# Side-chain swaps in a nanobody against a PTS EIIA domain

The target is a PTS EIIA type-1 domain-containing protein.

Target sequence: MFGFGKKKEKVVSVADGELIPITKVNDDVFSEKMMGDGFAVIPADNKVYSPVSGTVSTVFPTGHAIGITTDKGLEVLVHMGLDTVELNGEPFVGKVKQGQKIDKGDLLSFMDIDSVKDSGRDSVIVIVYTNMDVTREVPEISDQSTTHGDEVGEIHYN

Starting nanobody, numbered sequentially along the chain: QVQLVESGGGLVQAGGSLRLSCAASGSISDFYGVGWYRQAPGKQRDFLAVILRSGSTVYADSVKGRFTISRDNAKNTAYLQMNSLKVEDTAVYYCAALDAESLKIAYWGQGTQVTVSS

A model of the two together, with the target as the first chain:
Amino acid sequence: MFGFGKKKEKVVSVADGELIPITKVNDDVFSEKMMGDGFAVIPADNKVYSPVSGTVSTVFPTGHAIGITTDKGLEVLVHMGLDTVELNGEPFVGKVKQGQKIDKGDLLSFMDIDSVKDSGRDSVIVIVYTNMDVTREVPEISDQSTTHGDEVGEIHYN
Amino acid sequence: QVQLVESGGGLVQAGGSLRLSCAASGSISDFYGVGWYRQAPGKQRDFLAVILRSGSTVYADSVKGRFTISRDNAKNTAYLQMNSLKVEDTAVYYCAALDAESLKIAYWGQGTQVTVSS
Repeated sequence: MFGFGKKKEKVVSVADGELIPITKVNDDVFSEKMMGDGFAVIPADNKVYSPVSGTVSTVFPTGHAIGITTDKGLEVLVHMGLDTVELNGEPFVGKVKQGQKIDKGDLLSFMDIDSVKDSGRDSVIVIVYTNMDVTREVPEISDQSTTHGDEVGEIHYN
Repeated sequence: QVQLVESGGGLVQAGGSLRLSCAASGSISDFYGVGWYRQAPGKQRDFLAVILRSGSTVYADSVKGRFTISRDNAKNTAYLQMNSLKVEDTAVYYCAALDAESLKIAYWGQGTQVTVSS
């Protein structure tokens, strides 16, 4: 049985919309990969899904971001919108709790993208691999249409 | 309000080493991360390195392998070990702290000058 070790991890799209490289996110902390590499999705609707299978390690107090740790030890941040912490949870209806086991493609949250845009904020969803030092290779991203659950690529571990 | 104070800058010959310190007036473990930027005269500020609360580190390609970021939570201090310094590393070096919730840079230090001579 090959492939059960810490060799690789599949990552999937979190929303229906447009998959873009993290470098195109209009926020320097993300676009400069200051917290790690990743990708982003410009969402077409309000549903946000998990990019990986694992355990919910953190739900941020305002619900704008969720941390997930895979069984193989990859730490993934799902950050919904830019500067959306300032909206004090109003756009978000969370569907997961800290400690909850989830599968890739499971619903994480609703984000009211119209409300976010009406506030003058970007609704882009940013996915960050926050422990890059465990990785050897991450997916390369090109702009493309995406449906939630579409394979984005594979993380290869050291 | 948290204050960040850099120290350890100065004049060094090319090929030499310096260790910068960033002392925080509050608990450094309360930030999502602490990092280093630099700015040479007439240039934009460049990201160098960050250490996240988890202990994970991220480096800009320009310094990877030469610079090492670390921290001591008990001393509320982050460090940047800079080895194999080059003249082009001459800049003012700034410490920056990421807010734990917003994930924005919430605090900047005043900066410390590093000058690398040939």

All structures and binding effects here are computed rather than measured, and may be mistaken.

## p.Ile105Thr

Ile105, in the nanobody's CDR3 loop, rests against target Met34. With threonine in its place, computed binding drops sharply. Thr105 only grazes target Val29 and Met34, while binder Leu98 loses its packing on Met34 and binder Lys104 its salt bridge to target Asp27. A smaller, polar side chain probably covers this greasy spot poorly.

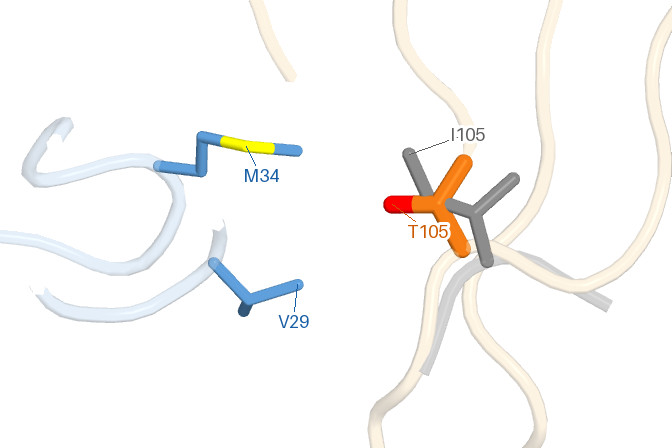
The p.Ile105Thr swap, with the old side chain in gray, the new one in orange, and target Val29 and Met34 in blue. Dashes in these pictures mark polar contacts in a single prediction; the text goes by what most predictions agree on, which may be fewer bonds.

## p.Glu101Lys

This swap reverses the charge of CDR3's Glu101, which touches target Pro61 and Val85 and makes a backbone hydrogen bond to His64. Computed binding goes down. Lysine keeps the hydrogen bond but not the packing, and binder Leu98 loses target Met35. The lost packing may matter as much as the charge.

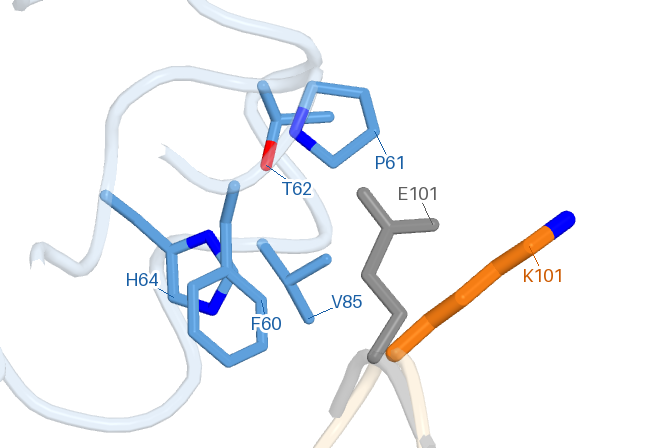
The p.Glu101Lys swap beside target Pro61, His64 and Val85.

## p.Val58Gln

Val58 in CDR2 contacts target Met34. Glutamine here leaves computed binding about level, and the swap is not kept. Gln58 lies against target Met132 instead. Binder Glu101 gains hydrogen bonds to target Thr62, while binder Leu98 and Ile105 each lose a methionine contact, so gains and losses may cancel.

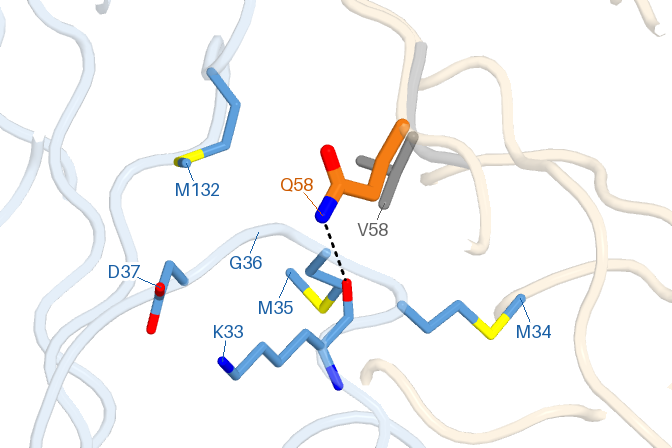
The p.Val58Gln swap with target Met34, Met35 and Met132.

## p.Ile105Leu

CDR3's Ile105, next to target Met34, becomes its isomer leucine. Computed binding goes up, and this variant becomes the parent sequence. Leu105 reaches both Val29 and Met34 of the target, although binder Leu98 gives up Met34. Branching farther from the backbone seems to help the side chain span the two residues.

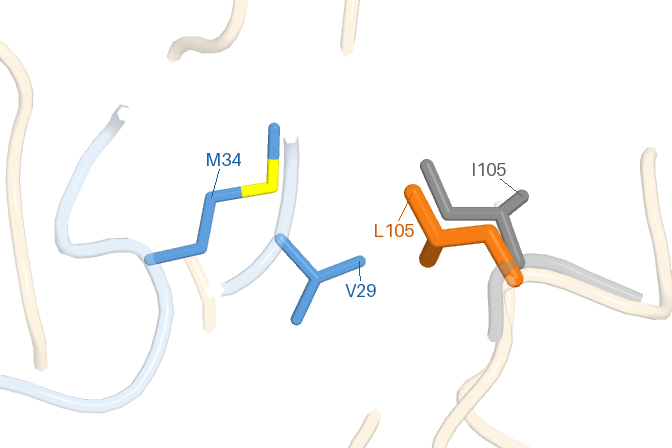
The p.Ile105Leu swap with target Val29 and Met34.

## p.Leu103Asn

Asparagine replaces Leu103, a CDR3 residue nestled among target Met35, Phe60 and Leu77. Computed binding falls steeply. No reliable bound arrangement emerges, so the new contacts are unknown. Burying an amide among nonpolar side chains would likely cost its hydrogen bonds to water with little in return.

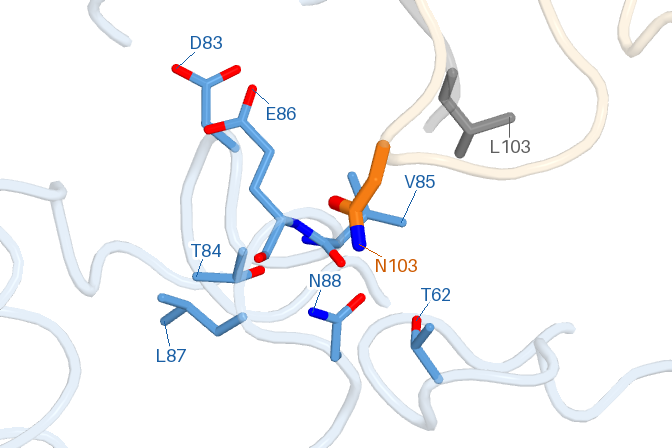
The p.Leu103Asn variant laid onto the earlier design's pose, with target Thr62, Asp83, Val85 and Glu86.

## p.Val50Ile

Val50 in CDR2 only brushes target Met34, and isoleucine lengthens it by one carbon. The result is a rise in computed binding, so the swap joins p.Ile105Leu in the parent sequence. Ile50 now sits against Met34, suggesting that the extra carbon fills a small gap.

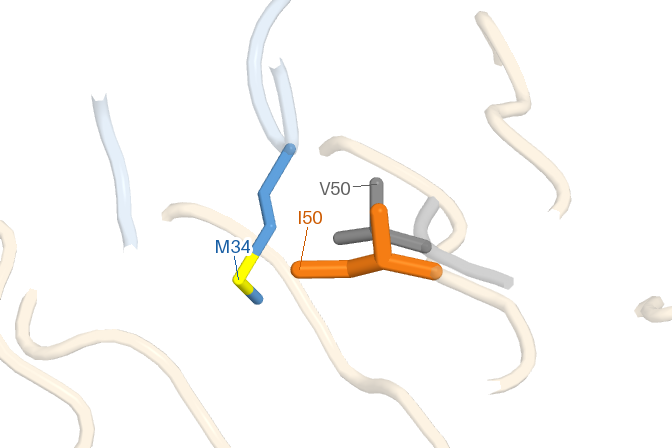
The p.Val50Ile swap beside target Met34.

## p.Ser54His

CDR2's Ser54, in marginal contact with target Glu75 and Thr130, becomes histidine. Computed binding hardly moves, and the parent sequence keeps serine. His54 merely skims Glu75, so this position probably lies too near the rim to contribute much.

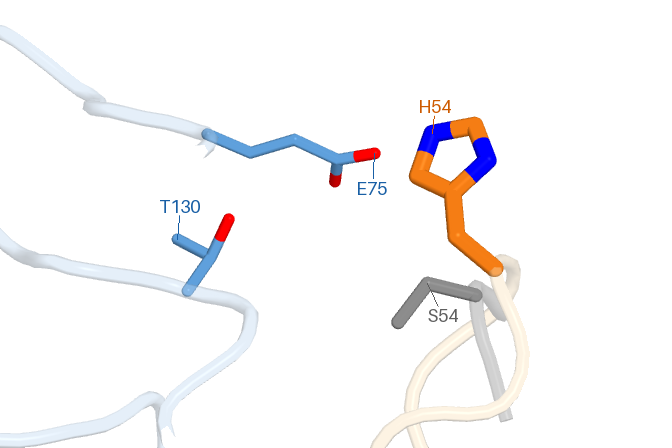
The p.Ser54His swap near target Glu75 and Thr130.

## p.Leu103Glu

In the current parent sequence, Leu103 leans on target Met35 and Phe60. Glutamate at this CDR3 position sends computed binding far down, and the nanobody cannot be placed with confidence. The likely cause is the high cost of stripping water from a charged group to bury it in a hydrophobic patch.

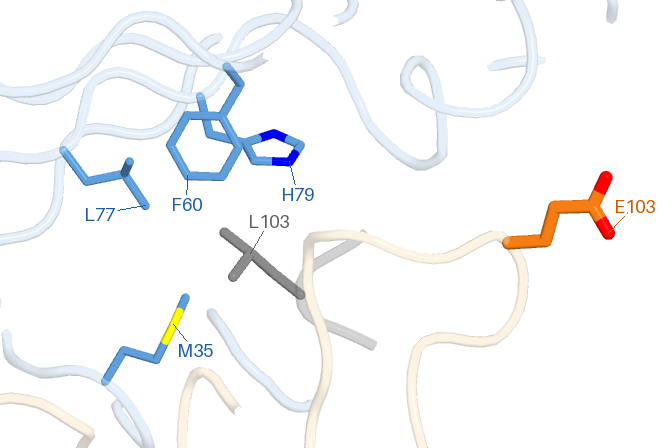
The p.Leu103Glu variant laid onto the earlier design's pose, with target Met35, Phe60, Leu77 and His79.

## p.Leu98Tyr

Tyrosine takes the place of CDR3's Leu98, which touches target Val29 and Met35. Computed binding goes down heavily, and no dependable complex is predicted. The space may suit leucine's shape too closely to admit a rigid ring with a polar tip.

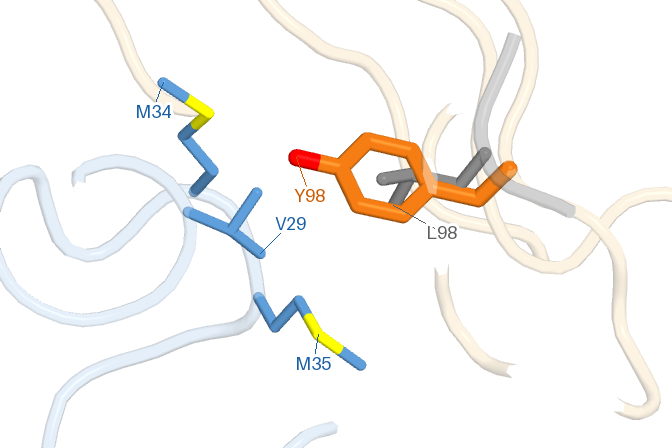
The p.Leu98Tyr swap with target Val29, Met34 and Met35.

## p.Leu103Ile

Binder Leu103, against target Met35 and Phe60, is swapped for isoleucine. Computed binding rises, and the swap enters the parent sequence. Ile103 keeps both contacts and adds target Phe30, from a helix, and Leu77 and His79, from a strand. Its branching apparently fits this pocket better.

The surroundings shift too. Binder Tyr37 gains a hydrogen bond to target Asp28, and binder Phe47 and Ser102 meet target Glu32 and Val85, respectively. Meanwhile, binder Leu52 loses target Met35, and binder Glu101 loses target His64 and Val85.

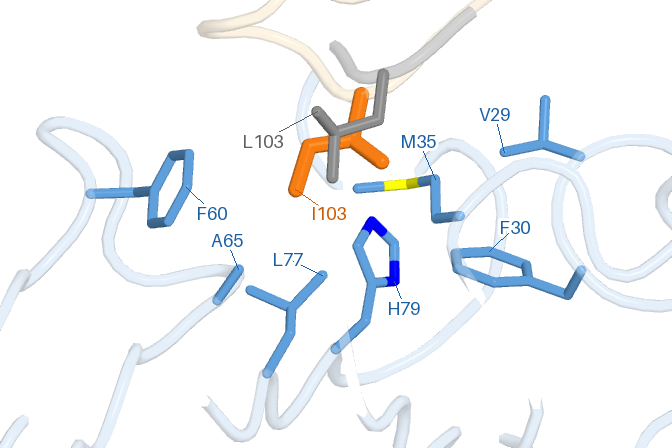
The p.Leu103Ile swap among target Phe30, Met35, Phe60, Leu77 and His79.

## p.Leu98Gly

Glycine removes the side chain that binder Leu98 sets against target Val29 and Met35. A large fall in computed binding follows, with no trustworthy bound structure. The swap probably leaves a cavity and loosens CDR3. Together with the tyrosine variant, this suggests a need for a medium-sized nonpolar residue.

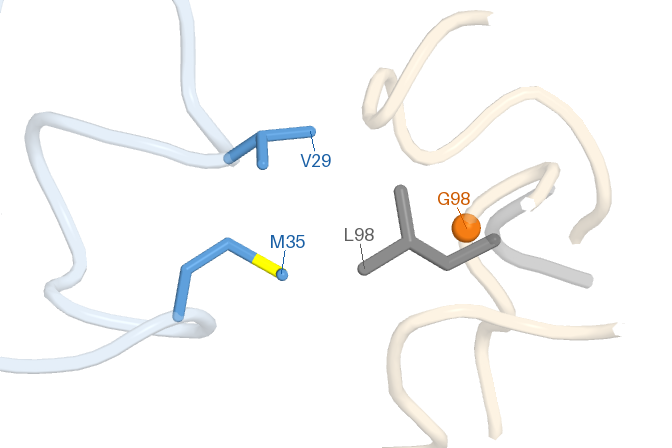
The p.Leu98Gly swap with target Val29 and Met35.

## p.Val58Asp

Aspartate replaces Val58, one of CDR2's contacts with target Met34. Computed binding plunges, and how the variant would dock is uncertain. Since neutral glutamine is tolerated in an earlier parent sequence, the trouble may be the negative charge, held close to Met34 and perhaps repelled by target Glu32.

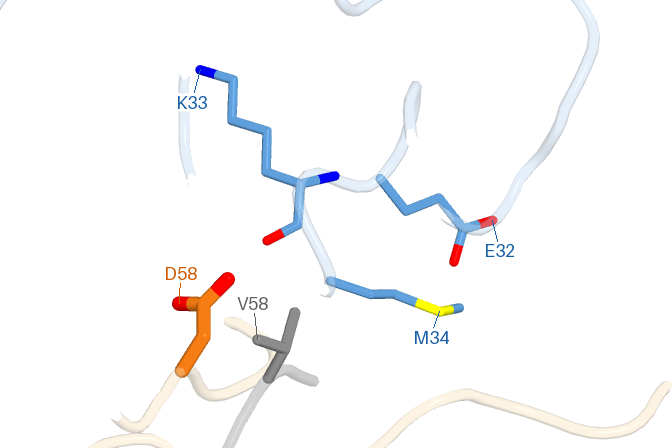
The p.Val58Asp swap near target Glu32, Lys33 and Met34.

## p.Tyr32Asn

Tyr32 in CDR1 lies against target Met35. Changing it to asparagine lowers computed binding. Asn32 scarcely reaches Met35, and binder Lys104 loses a contact with target Val85. Aromatic rings pair well with methionine, and a short amide is probably a poor substitute.

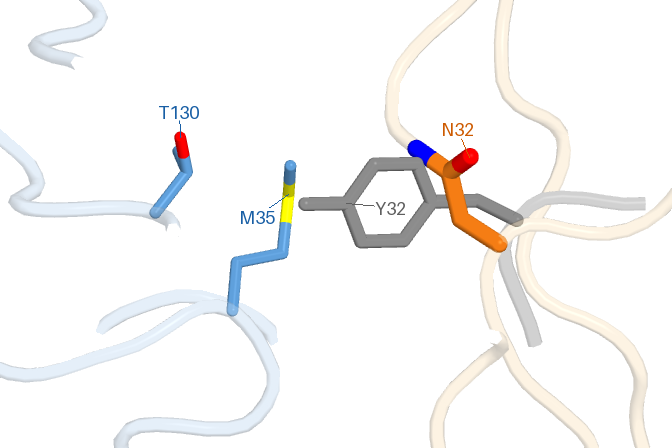
The p.Tyr32Asn swap with target Met35 and Thr130.

## p.Tyr32Gly

Here binder Tyr32, the ring beside target Met35, becomes glycine. Computed binding goes down by a wide margin. Gly32 makes no lasting contact, and binder Lys104 loses target Val85, though binder Tyr37 gains packing on target Asp28. Added flexibility in CDR1 may compound the loss of the ring.

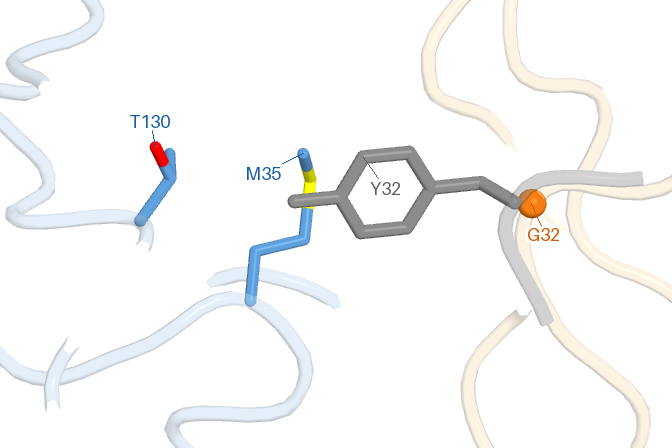
The p.Tyr32Gly swap near target Met35 and Thr130.

## p.Val58Tyr

Binder Val58, which touches target Met34, grows into tyrosine. Computed binding drops a long way. Yet Tyr58 contacts target Met34, Met35, Gly36 and Met132 and hydrogen bonds to the backbones of Thr130 and Met132. Binder Leu52 regains target Met35, while binder Lys104 loses target Val85. These contacts do not explain the drop, though the bulky ring might strain the overall fit.

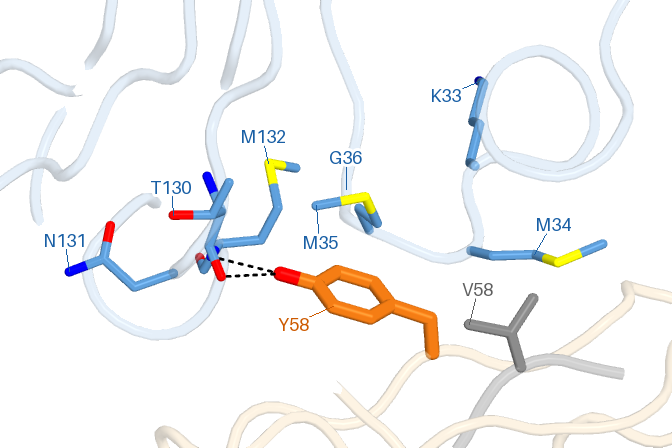
The p.Val58Tyr swap among target Met34, Met35, Gly36, Thr130 and Met132.

## p.Leu105Ile

This swap returns binder Leu105, which spans target Val29 and Met34, to the original isoleucine. Computed binding is much lower. Ile105 retains only a faint touch on Val29, and binder Lys104 loses target Val85. Leucine's reach again appears to matter.

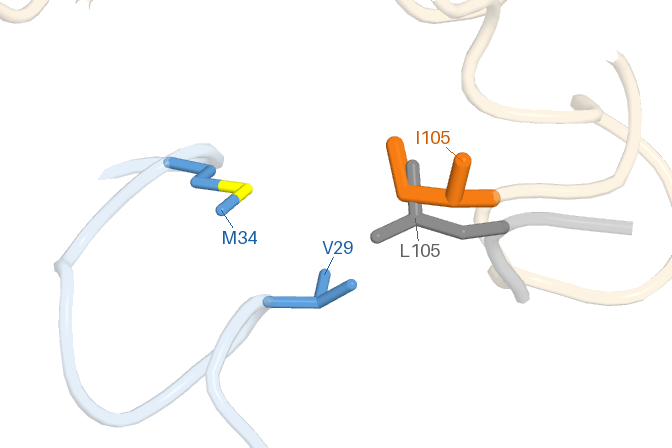
The p.Leu105Ile swap with target Val29 and Met34.

## p.Tyr32Ala

Alanine trims CDR1's Tyr32, a partner of target Met35, to a methyl group. Computed binding declines. Ala32 has no stable target contact, although binder Leu52 picks up target Met34. The loss is milder than with glycine, possibly because alanine keeps the backbone more constrained.

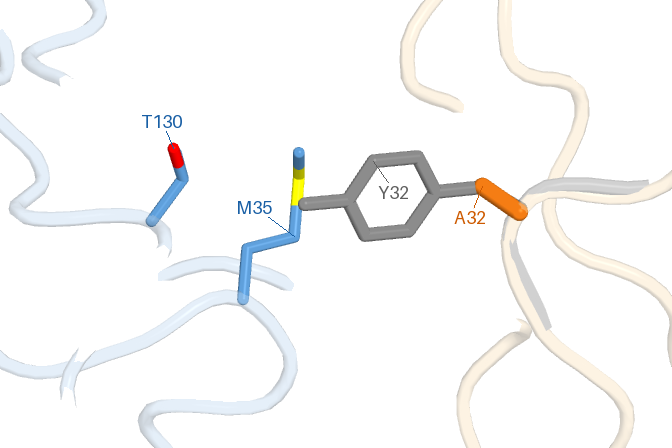
The p.Tyr32Ala swap beside target Met35 and Thr130.

## The resulting design

The best design carries p.Val50Ile/p.Leu103Ile/p.Ile105Leu. Its computed binding is far above that of the start, and its interface is predicted with confidence.

Final sequence: QVQLVESGGGLVQAGGSLRLSCAASGSISDFYGVGWYRQAPGKQRDFLAIILRSGSTVYADSVKGRFTISRDNAKNTAYLQMNSLKVEDTAVYYCAALDAESIKLAYWGQGTQVTVSS

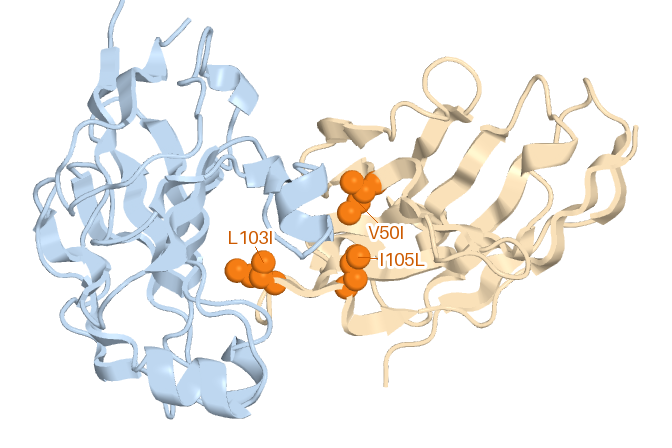
The final complex, with the target in pale blue, the nanobody in pale orange and the changed side chains as orange spheres.

## What this target wants from a binder

The predictions favor closely fitted nonpolar side chains around the target's loop residues Met34 and Met35. In CDR3, that means leucine at 98 against target Val29 and Met35, leucine at 105 across Val29 and Met34, and isoleucine at 103 in the pocket of Phe30, Met35, Phe60, Leu77 and His79. Shape matters even between isomers, since positions 103 and 105 prefer opposite ones.

Elsewhere, the favored binder residues are Tyr32 on target Met35, and Ile50 and Val58 on Met34, which the framework's Tyr37 and Phe47 also touch. In the final model, polar links accompany this core: binder Tyr37 to target Asp28, the backbone of binder Ser102 to target His64, and binder Lys104 to target Asp83 and Glu86. No swap tests these links directly.

The predictions argue against polar or charged residues at binder position 103, threonine or isoleucine at 105, tyrosine or glycine at 98, small residues at 32, lysine at 101, and aspartate or tyrosine at 58. They reward small refinements of hydrophobic fit, and extra contacts alone do not ensure higher computed binding.